Side-chain replacements in a minibinder for UPF0102 protein COA74_10475

The target is UPF0102 protein COA74_10475 from a Gammaproteobacteria bacterium.

Target sequence: MKVTSIELGREAETFAAKMLMDNGLHLIEKNVNFRVGELDLIMKDKDSLVFVEVKRRKQNKFGGALESITAVKKKRLTRAALAYLQRKKLMDKVACRFDLVAVTDTNGQLTAQWIKNIF

Starting binder sequence: MEEIFEYLKDSEDSPYVKLVLKMFRNRVKEIRKDKLSGKAADEKIREVLREFLPLLLPDDEEGKKELIKIIQ

All structures and binding outcomes described here are computational predictions, and none comes from an assay.

The first mutant of the binder, Y16->L + K22->Y + N26->Y, is strongly disfavored by the calculation relative to the starting design. In that design, Y16 lies against target T78 and R79, K22 donates a hydrogen bond to the backbone of target V94, and N26 grazes target A95 and C96. The mutant has no reliably predicted binding mode. Losing the lysine's hydrogen bond or crowding in new rings could be responsible, but the effects cannot be separated. The starting design remains the current lead.

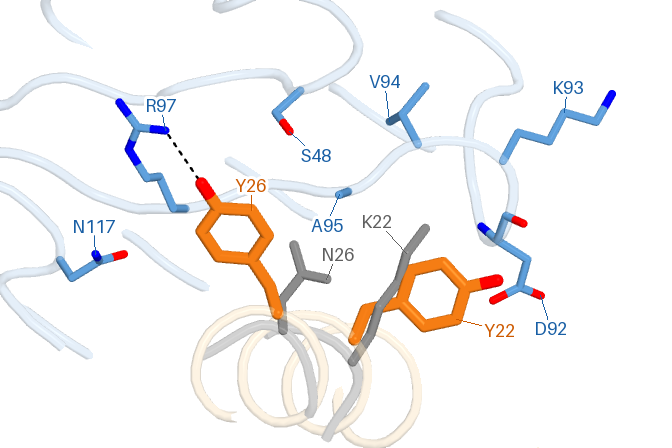
Binder K22->Y and N26->Y near target V94 and A95, with old side chains in gray, new ones in orange and target residues in blue. Here and below, any dashes link polar atoms that lie close in one sampled model; only those that persist from model to model count as bonds in the text.

The mutant Y16->F + K22->E + R27->L + P54->R is also heavily disfavored, and its position on the target is uncertain. Phenylalanine keeps the ring of Y16 but lacks its hydroxyl. Glutamate cannot donate the hydrogen bond that K22 makes, and leucine shortens the side chain that meets target N117. Arginine at 54 adds positive charge where proline brushed target A71 and K75. Any of these could contribute.

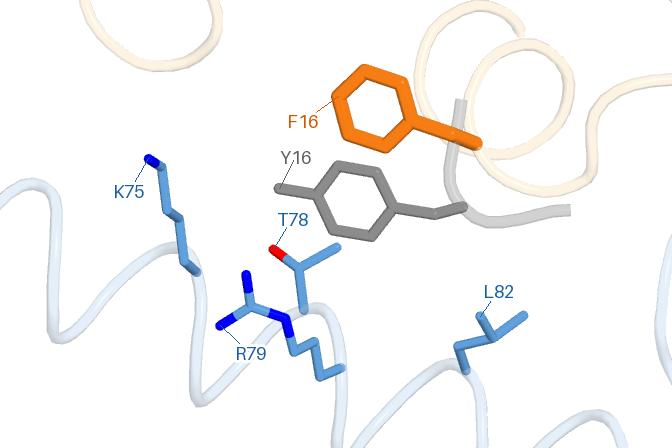
Binder Y16->F near target T78 and R79, with the mutant laid onto the earlier pose.

For V20->K + K22->N + E51->Y + F52->G, the calculation is again strongly unfavorable and finds no dependable pose. The replacements remove the salt bridge from binder E51 to target K74 and the ring of F52 that rests on target F119. They also shorten residue 22 and put a charge at 20, which lightly touched target T78. With both main binder helices altered, no single cause can be assigned.

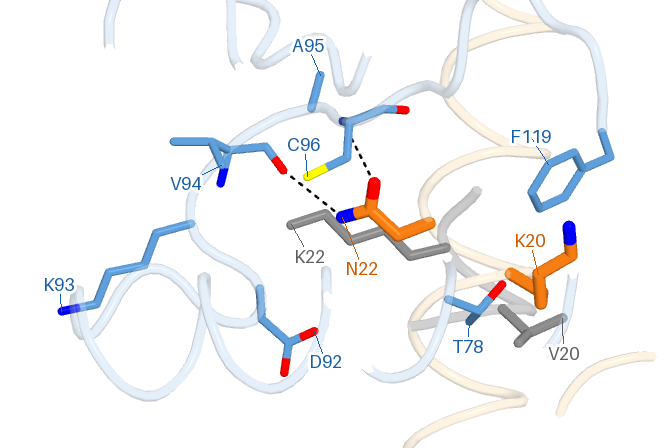
Binder K22->N and V20->K near target V94 and T78.

The single replacement E12->Q leaves the calculated outcome essentially unchanged. Neither the acid nor the amide makes a persistent contact with the target, so the charge here seems to matter little. The current lead is kept.

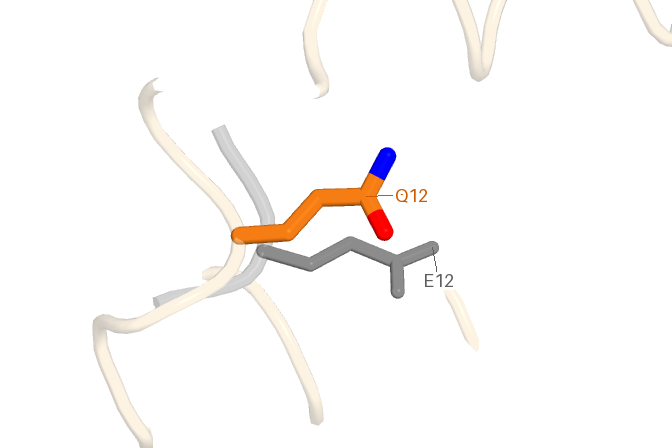
Binder E12->Q, with no target residue close enough to draw.

The combination Y16->R + M23->E + F52->Y is disfavored by a wide margin, with no trustworthy model of the complex. In the current lead, M23 sits against target C96, F98 and F119, a nonpolar patch where a carboxylate would probably be costly to bury. Arginine at 16 would bring like charge toward target R79, and tyrosine at 52 adds a hydroxyl near target F119. These are plausible liabilities, though none is tested separately.

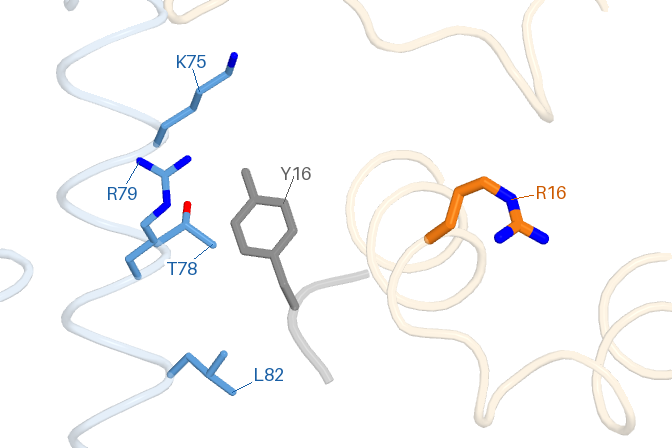
Binder Y16->R near target T78 and R79, with the mutant superimposed on the earlier pose.

On its own, Y16->A is disfavored by the calculation. Tyrosine offers a broad face to target T78 and R79, whereas alanine offers only a methyl group, and the binder can no longer be placed with confidence. Since nothing else changes, the result suggests that this side chain helps to seat the binder against the target helix.

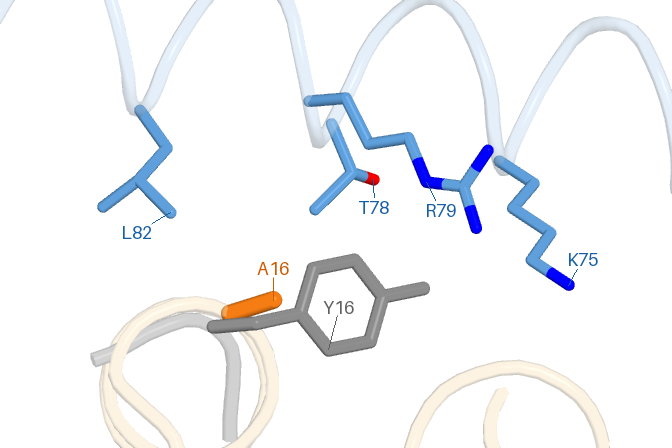
Binder Y16->A beside target K75, T78, R79 and L82.

The mutant E3->W + E12->Q + K18->R + L55->I is favored by the calculation and becomes the current lead. Binder K18 had no lasting partner, but R18 forms a salt bridge with target D92, a pairing suited to arginine's long reach and broad charged tip. I55 keeps the leucine's contacts with target K74 and F119 but leaves K75. Residues 3 and 12 stay clear of the target.

Elsewhere, the backbone of binder L57 gains a hydrogen bond to target K75, and binder D59 pairs with target K75 and R79, while the bridge from binder E51 to target K74 is lost. The new polar contacts may explain the gain, but no one replacement can be credited, and all four are carried forward.

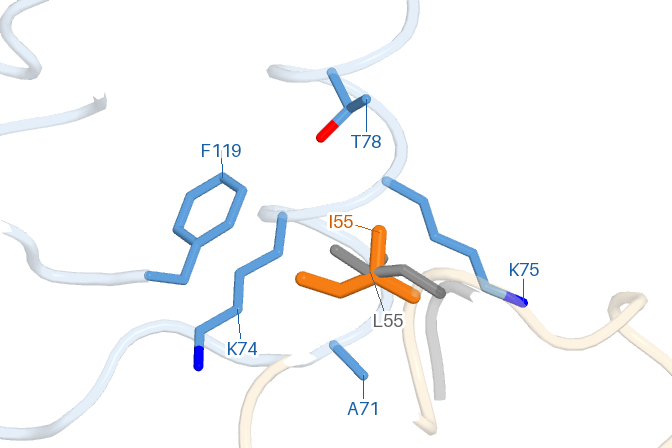
Binder L55->I among target K74, K75 and F119.

Made in this new background, Y16->A is strongly disfavored. Removing the ring that covered target T78 and R79 once more leaves the binding mode unresolved. The contacts gained elsewhere evidently do not make up for the tyrosine.

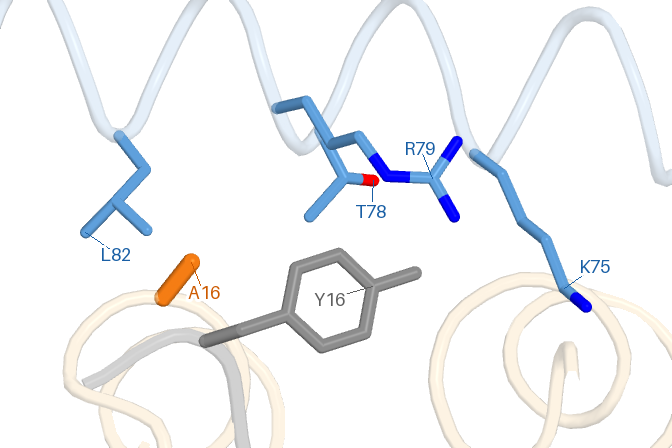
Binder Y16->A near target T78 and R79, with the mutant overlaid on the earlier pose.

The calculation disfavors R27->K + E51->T + L57->F + D59->N. Lysine at 27 preserves the arginine's hydrogen bond to the backbone of target N117 but not its packing against that residue. Threonine at 51, like the glutamate in this background, only skims the target. In the binder loop, F57 lacks the backbone hydrogen bond to target K75, and neutral N59 loses the salt bridges to target K75 and R79. Together these losses probably account for the decline.

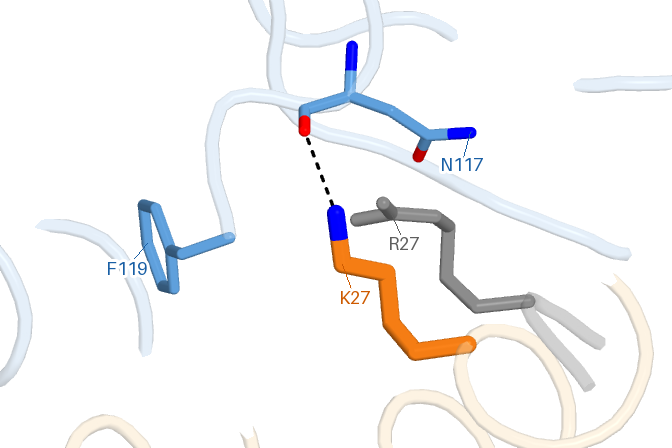
Binder R27->K beside target N117 and F119.

The mutant E2->S + P54->A + L57->P is strongly favored by the calculation, and it takes over as the current lead. The replaced residues themselves do little at the interface: S2 has no regular contact, A54 grazes target A71 and K75 as the proline did, and P57 gives up the backbone hydrogen bond to target K75. Binder E51 regains its bridge to target K74, and I55 now meets target K75. However, binder M23 leaves target F119, and the salt bridges of D59 disappear.

This exchange of contacts does not readily explain so large a gain. Alanine suits a helix better than proline, and proline can stiffen a loop, so a better-organized backbone is one possible reason.

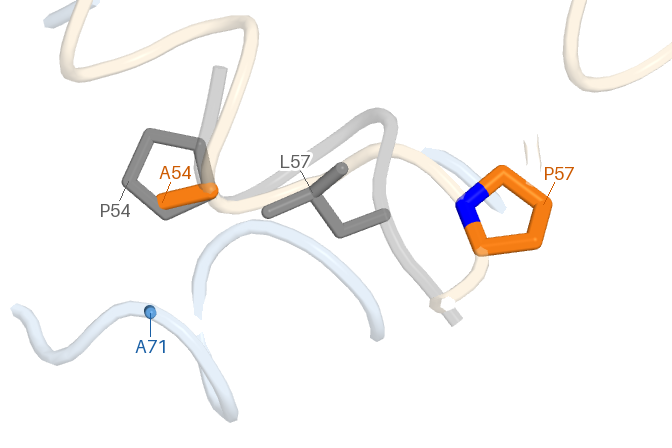
Binder P54->A and L57->P, shown with target A71.

With K22->A + E51->A + E66->A, the design is sharply disfavored and loses its well-defined pose. Alanine can supply neither the hydrogen bond from K22 to the backbone of target V94 nor the salt bridge from E51 to target K74. Binder E66 had no consistent target contact, so the other two replacements are the likelier causes.

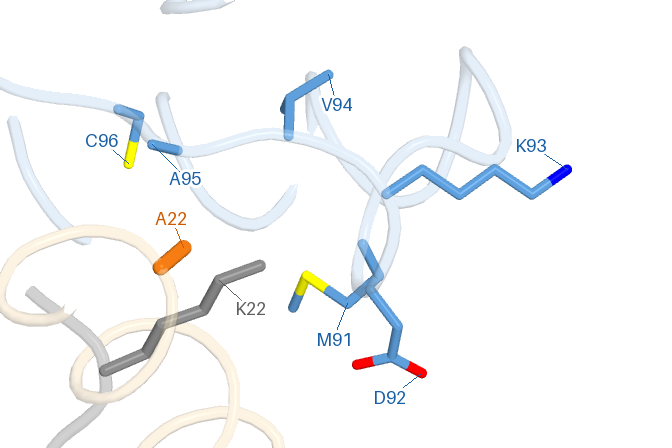
Binder K22->A beside the target segment from M91 to C96.

The set P15->E + L19->P + F52->Y + I55->L is strongly disfavored as well, and no convincing complex emerges. Binder P15 and L19 both lay against target L82, with L19 also reaching L85. Glutamate brings charge to this nonpolar surface, while proline at 19 removes the leucine's bulk and may kink the helix. The replacements at 52 and 55 alter the residues facing target F119, although leucine at 55 was accommodated in the starting design.

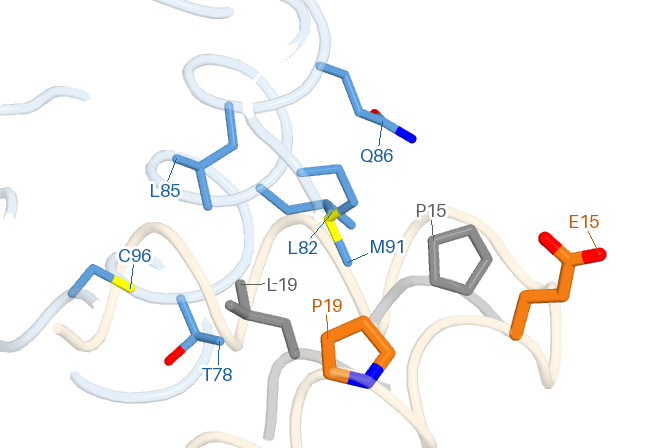
Binder L19->P and P15->E near target L82 and L85, with the mutant placed on the earlier pose.

The replacement A54->W is disfavored by the calculation. Alanine only brushed target A71 and K75, whereas tryptophan rests against A71, and binder Y16 gains a contact with target L82. The contacts do not explain the decline, though the large ring may shift how the binder sits. More contact does not necessarily mean stronger predicted binding.

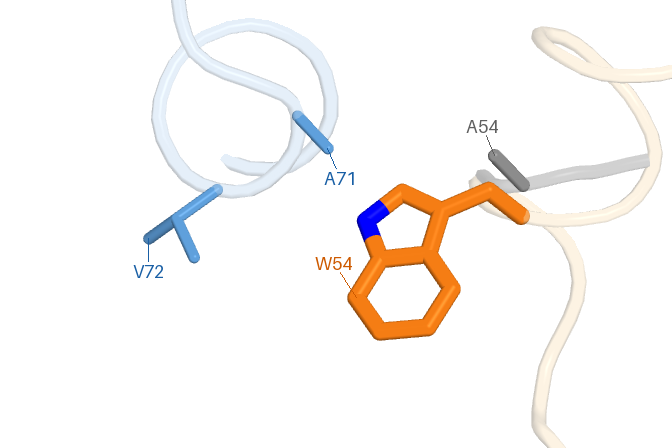
Binder A54->W next to target A71 and V72.

The calculation also disfavors Y16->L + K22->M + K39->E + P58->E. Leucine at 16 touches target L82 in place of T78 and R79. Methionine at 22 lies against target V94 but cannot reproduce the lysine's hydrogen bond. Binder I55 moves from target K74 and K75 to T78, while residues 39 and 58 stay out of contact. The new nonpolar contacts appear to be poor substitutes for the original ones.

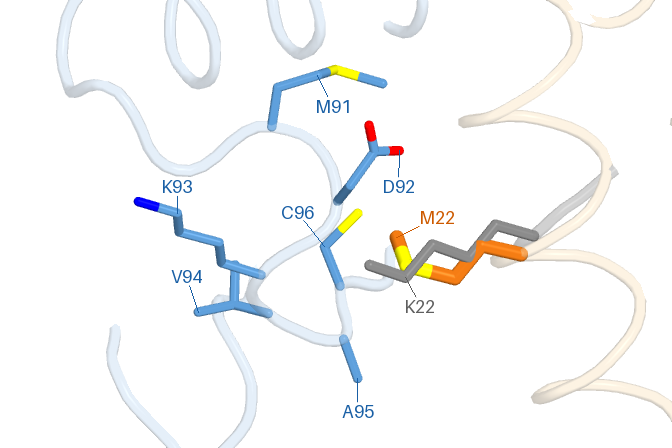
Binder K22->M beside target V94 and its neighbors.

The single replacement P15->L is favored by the calculation and is carried forward in the current lead. Proline touched target L82, and leucine keeps that contact while extending to target M91. A larger aliphatic side chain suits these two nonpolar residues. Binder D13 also gains a salt bridge to target R79, so the benefit may come from local adjustment of the binder as well as direct packing.

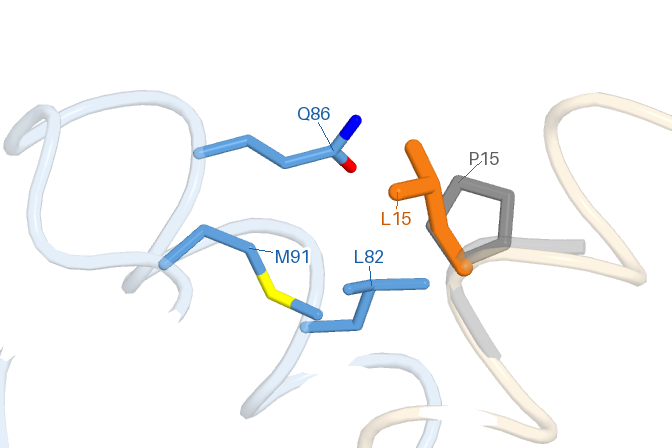
Binder P15->L near target L82, Q86 and M91.

The calculation is indifferent to E43->A, and the current lead stands. Neither side chain engages the target. The contact between binder L15 and target M91 drops out of this model at no evident cost, which cautions against attributing the whole benefit of L15 to it.

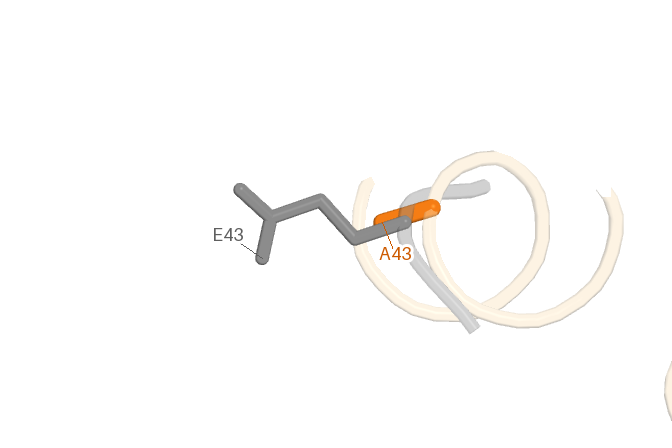
Binder E43->A, with no target residue within drawing range.

Likewise, Y7->E is neither favored nor disfavored, and it is not adopted. Residue 7 has no sustained target contact in either form. Unlike the tyrosine at 16, this one can lose its ring without an appreciable predicted penalty.

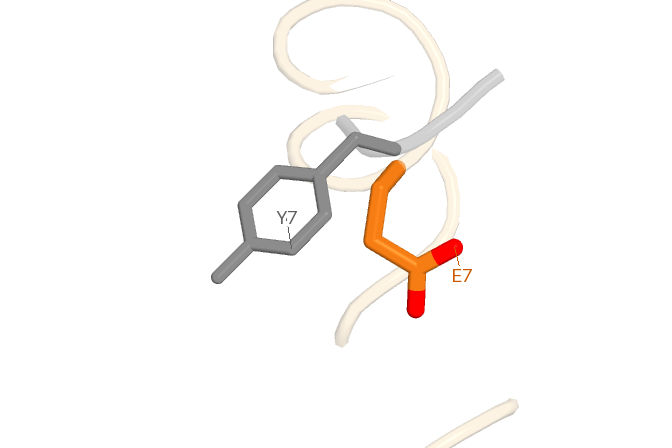
Binder Y7->E, with no target residue near enough to show.

The mutant Q12->E + Y16->R + E51->Y + I55->M is strongly disfavored, and its pose cannot be predicted reliably. Binder Q12 only grazed target R79, L82 and Q86, and exchanging it with glutamate made little difference earlier. More likely causes are the loss of the Y16 ring beside target R79 and of the E51 bridge to target K74. Flexible methionine may also fit less well than isoleucine against target K74, K75 and F119.

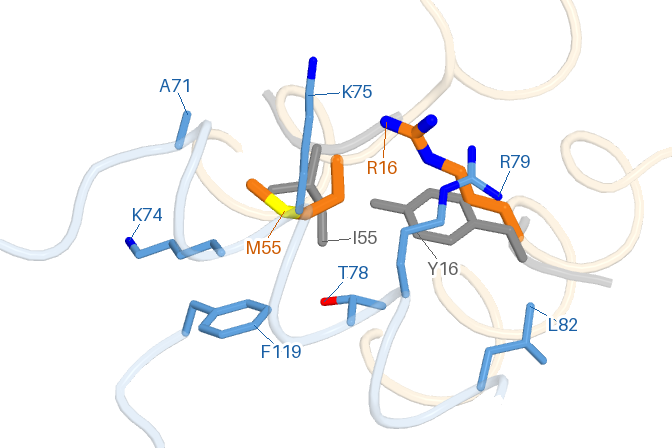
Binder I55->M and Y16->R near target K74, K75, R79 and F119, with the mutant aligned to the earlier pose.

For D13->A + E51->K + L56->I + P57->I, the calculation is strongly unfavorable. Alanine at 13 loses the salt bridge to target R79. Lysine at 51 lies against target F119 but replaces the acid that paired with target K74 by a like charge. In the loop, I56 loses a glancing contact with target K75, and residue 57 now skims K75 instead of R79. A new hydrogen bond from binder Q12 to target Q86 does not compensate for what is probably the main damage, the lost charge pairing.

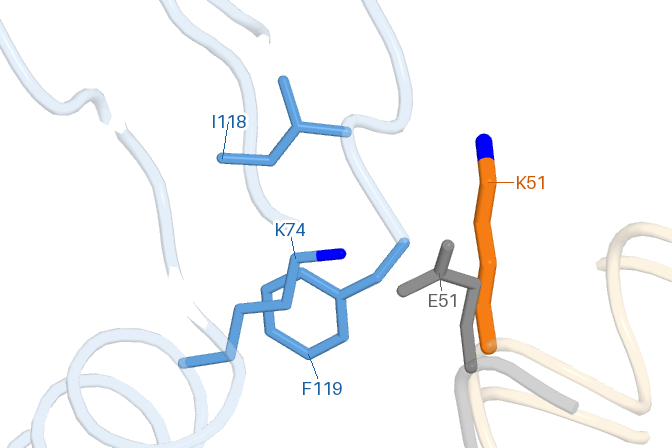
Binder E51->K near target K74, I118 and F119.

The best design overall is therefore the lead obtained with P15->L. It differs from the start by E2->S + E3->W + E12->Q + P15->L + K18->R + P54->A + L55->I + L57->P. The calculation strongly favors it over the starting design and predicts its interface with confidence.

Final binder sequence: MSWIFEYLKDSQDSLYVRLVLKMFRNRVKEIRKDKLSGKAADEKIREVLREFLAILPPDDEEGKKELIKIIQ

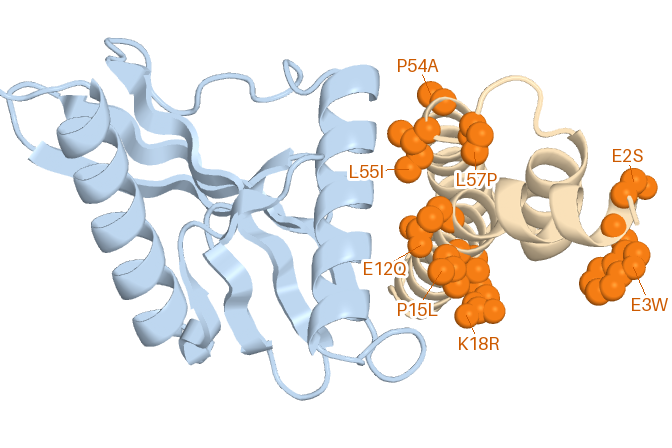
The final complex, with the target in pale blue, the binder in pale orange and side chains that differ from the start as orange spheres.

For this target, the predictions favor a nonpolar center bordered by complementary polar groups. On the binder's first helix, Y16 covers target T78 and R79, L15 meets L82 and M91, L19 meets L82 and L85, and M23 meets C96 and F98. On the second, F52 and I55 share target F119, with I55 also against K74 and K75. Around these, the predictions favor acids at binder 13 and 51 for target R79 and K74, arginine at 18 for target D92, lysine at 22 for the backbone of target V94, and arginine at 27 against target N117.

Single replacements give the clearest advice: keep tyrosine over alanine at 16, choose leucine over proline at 15, and avoid tryptophan at 54. Combined mutants suggest, less certainly, avoiding charge in the nonpolar center, proline at 19, loss of the hydrogen bond at 22 and positive charge facing the target's basic residues. Binder positions 7, 12 and 43 tolerate the replacements tried singly, with little effect on predicted binding.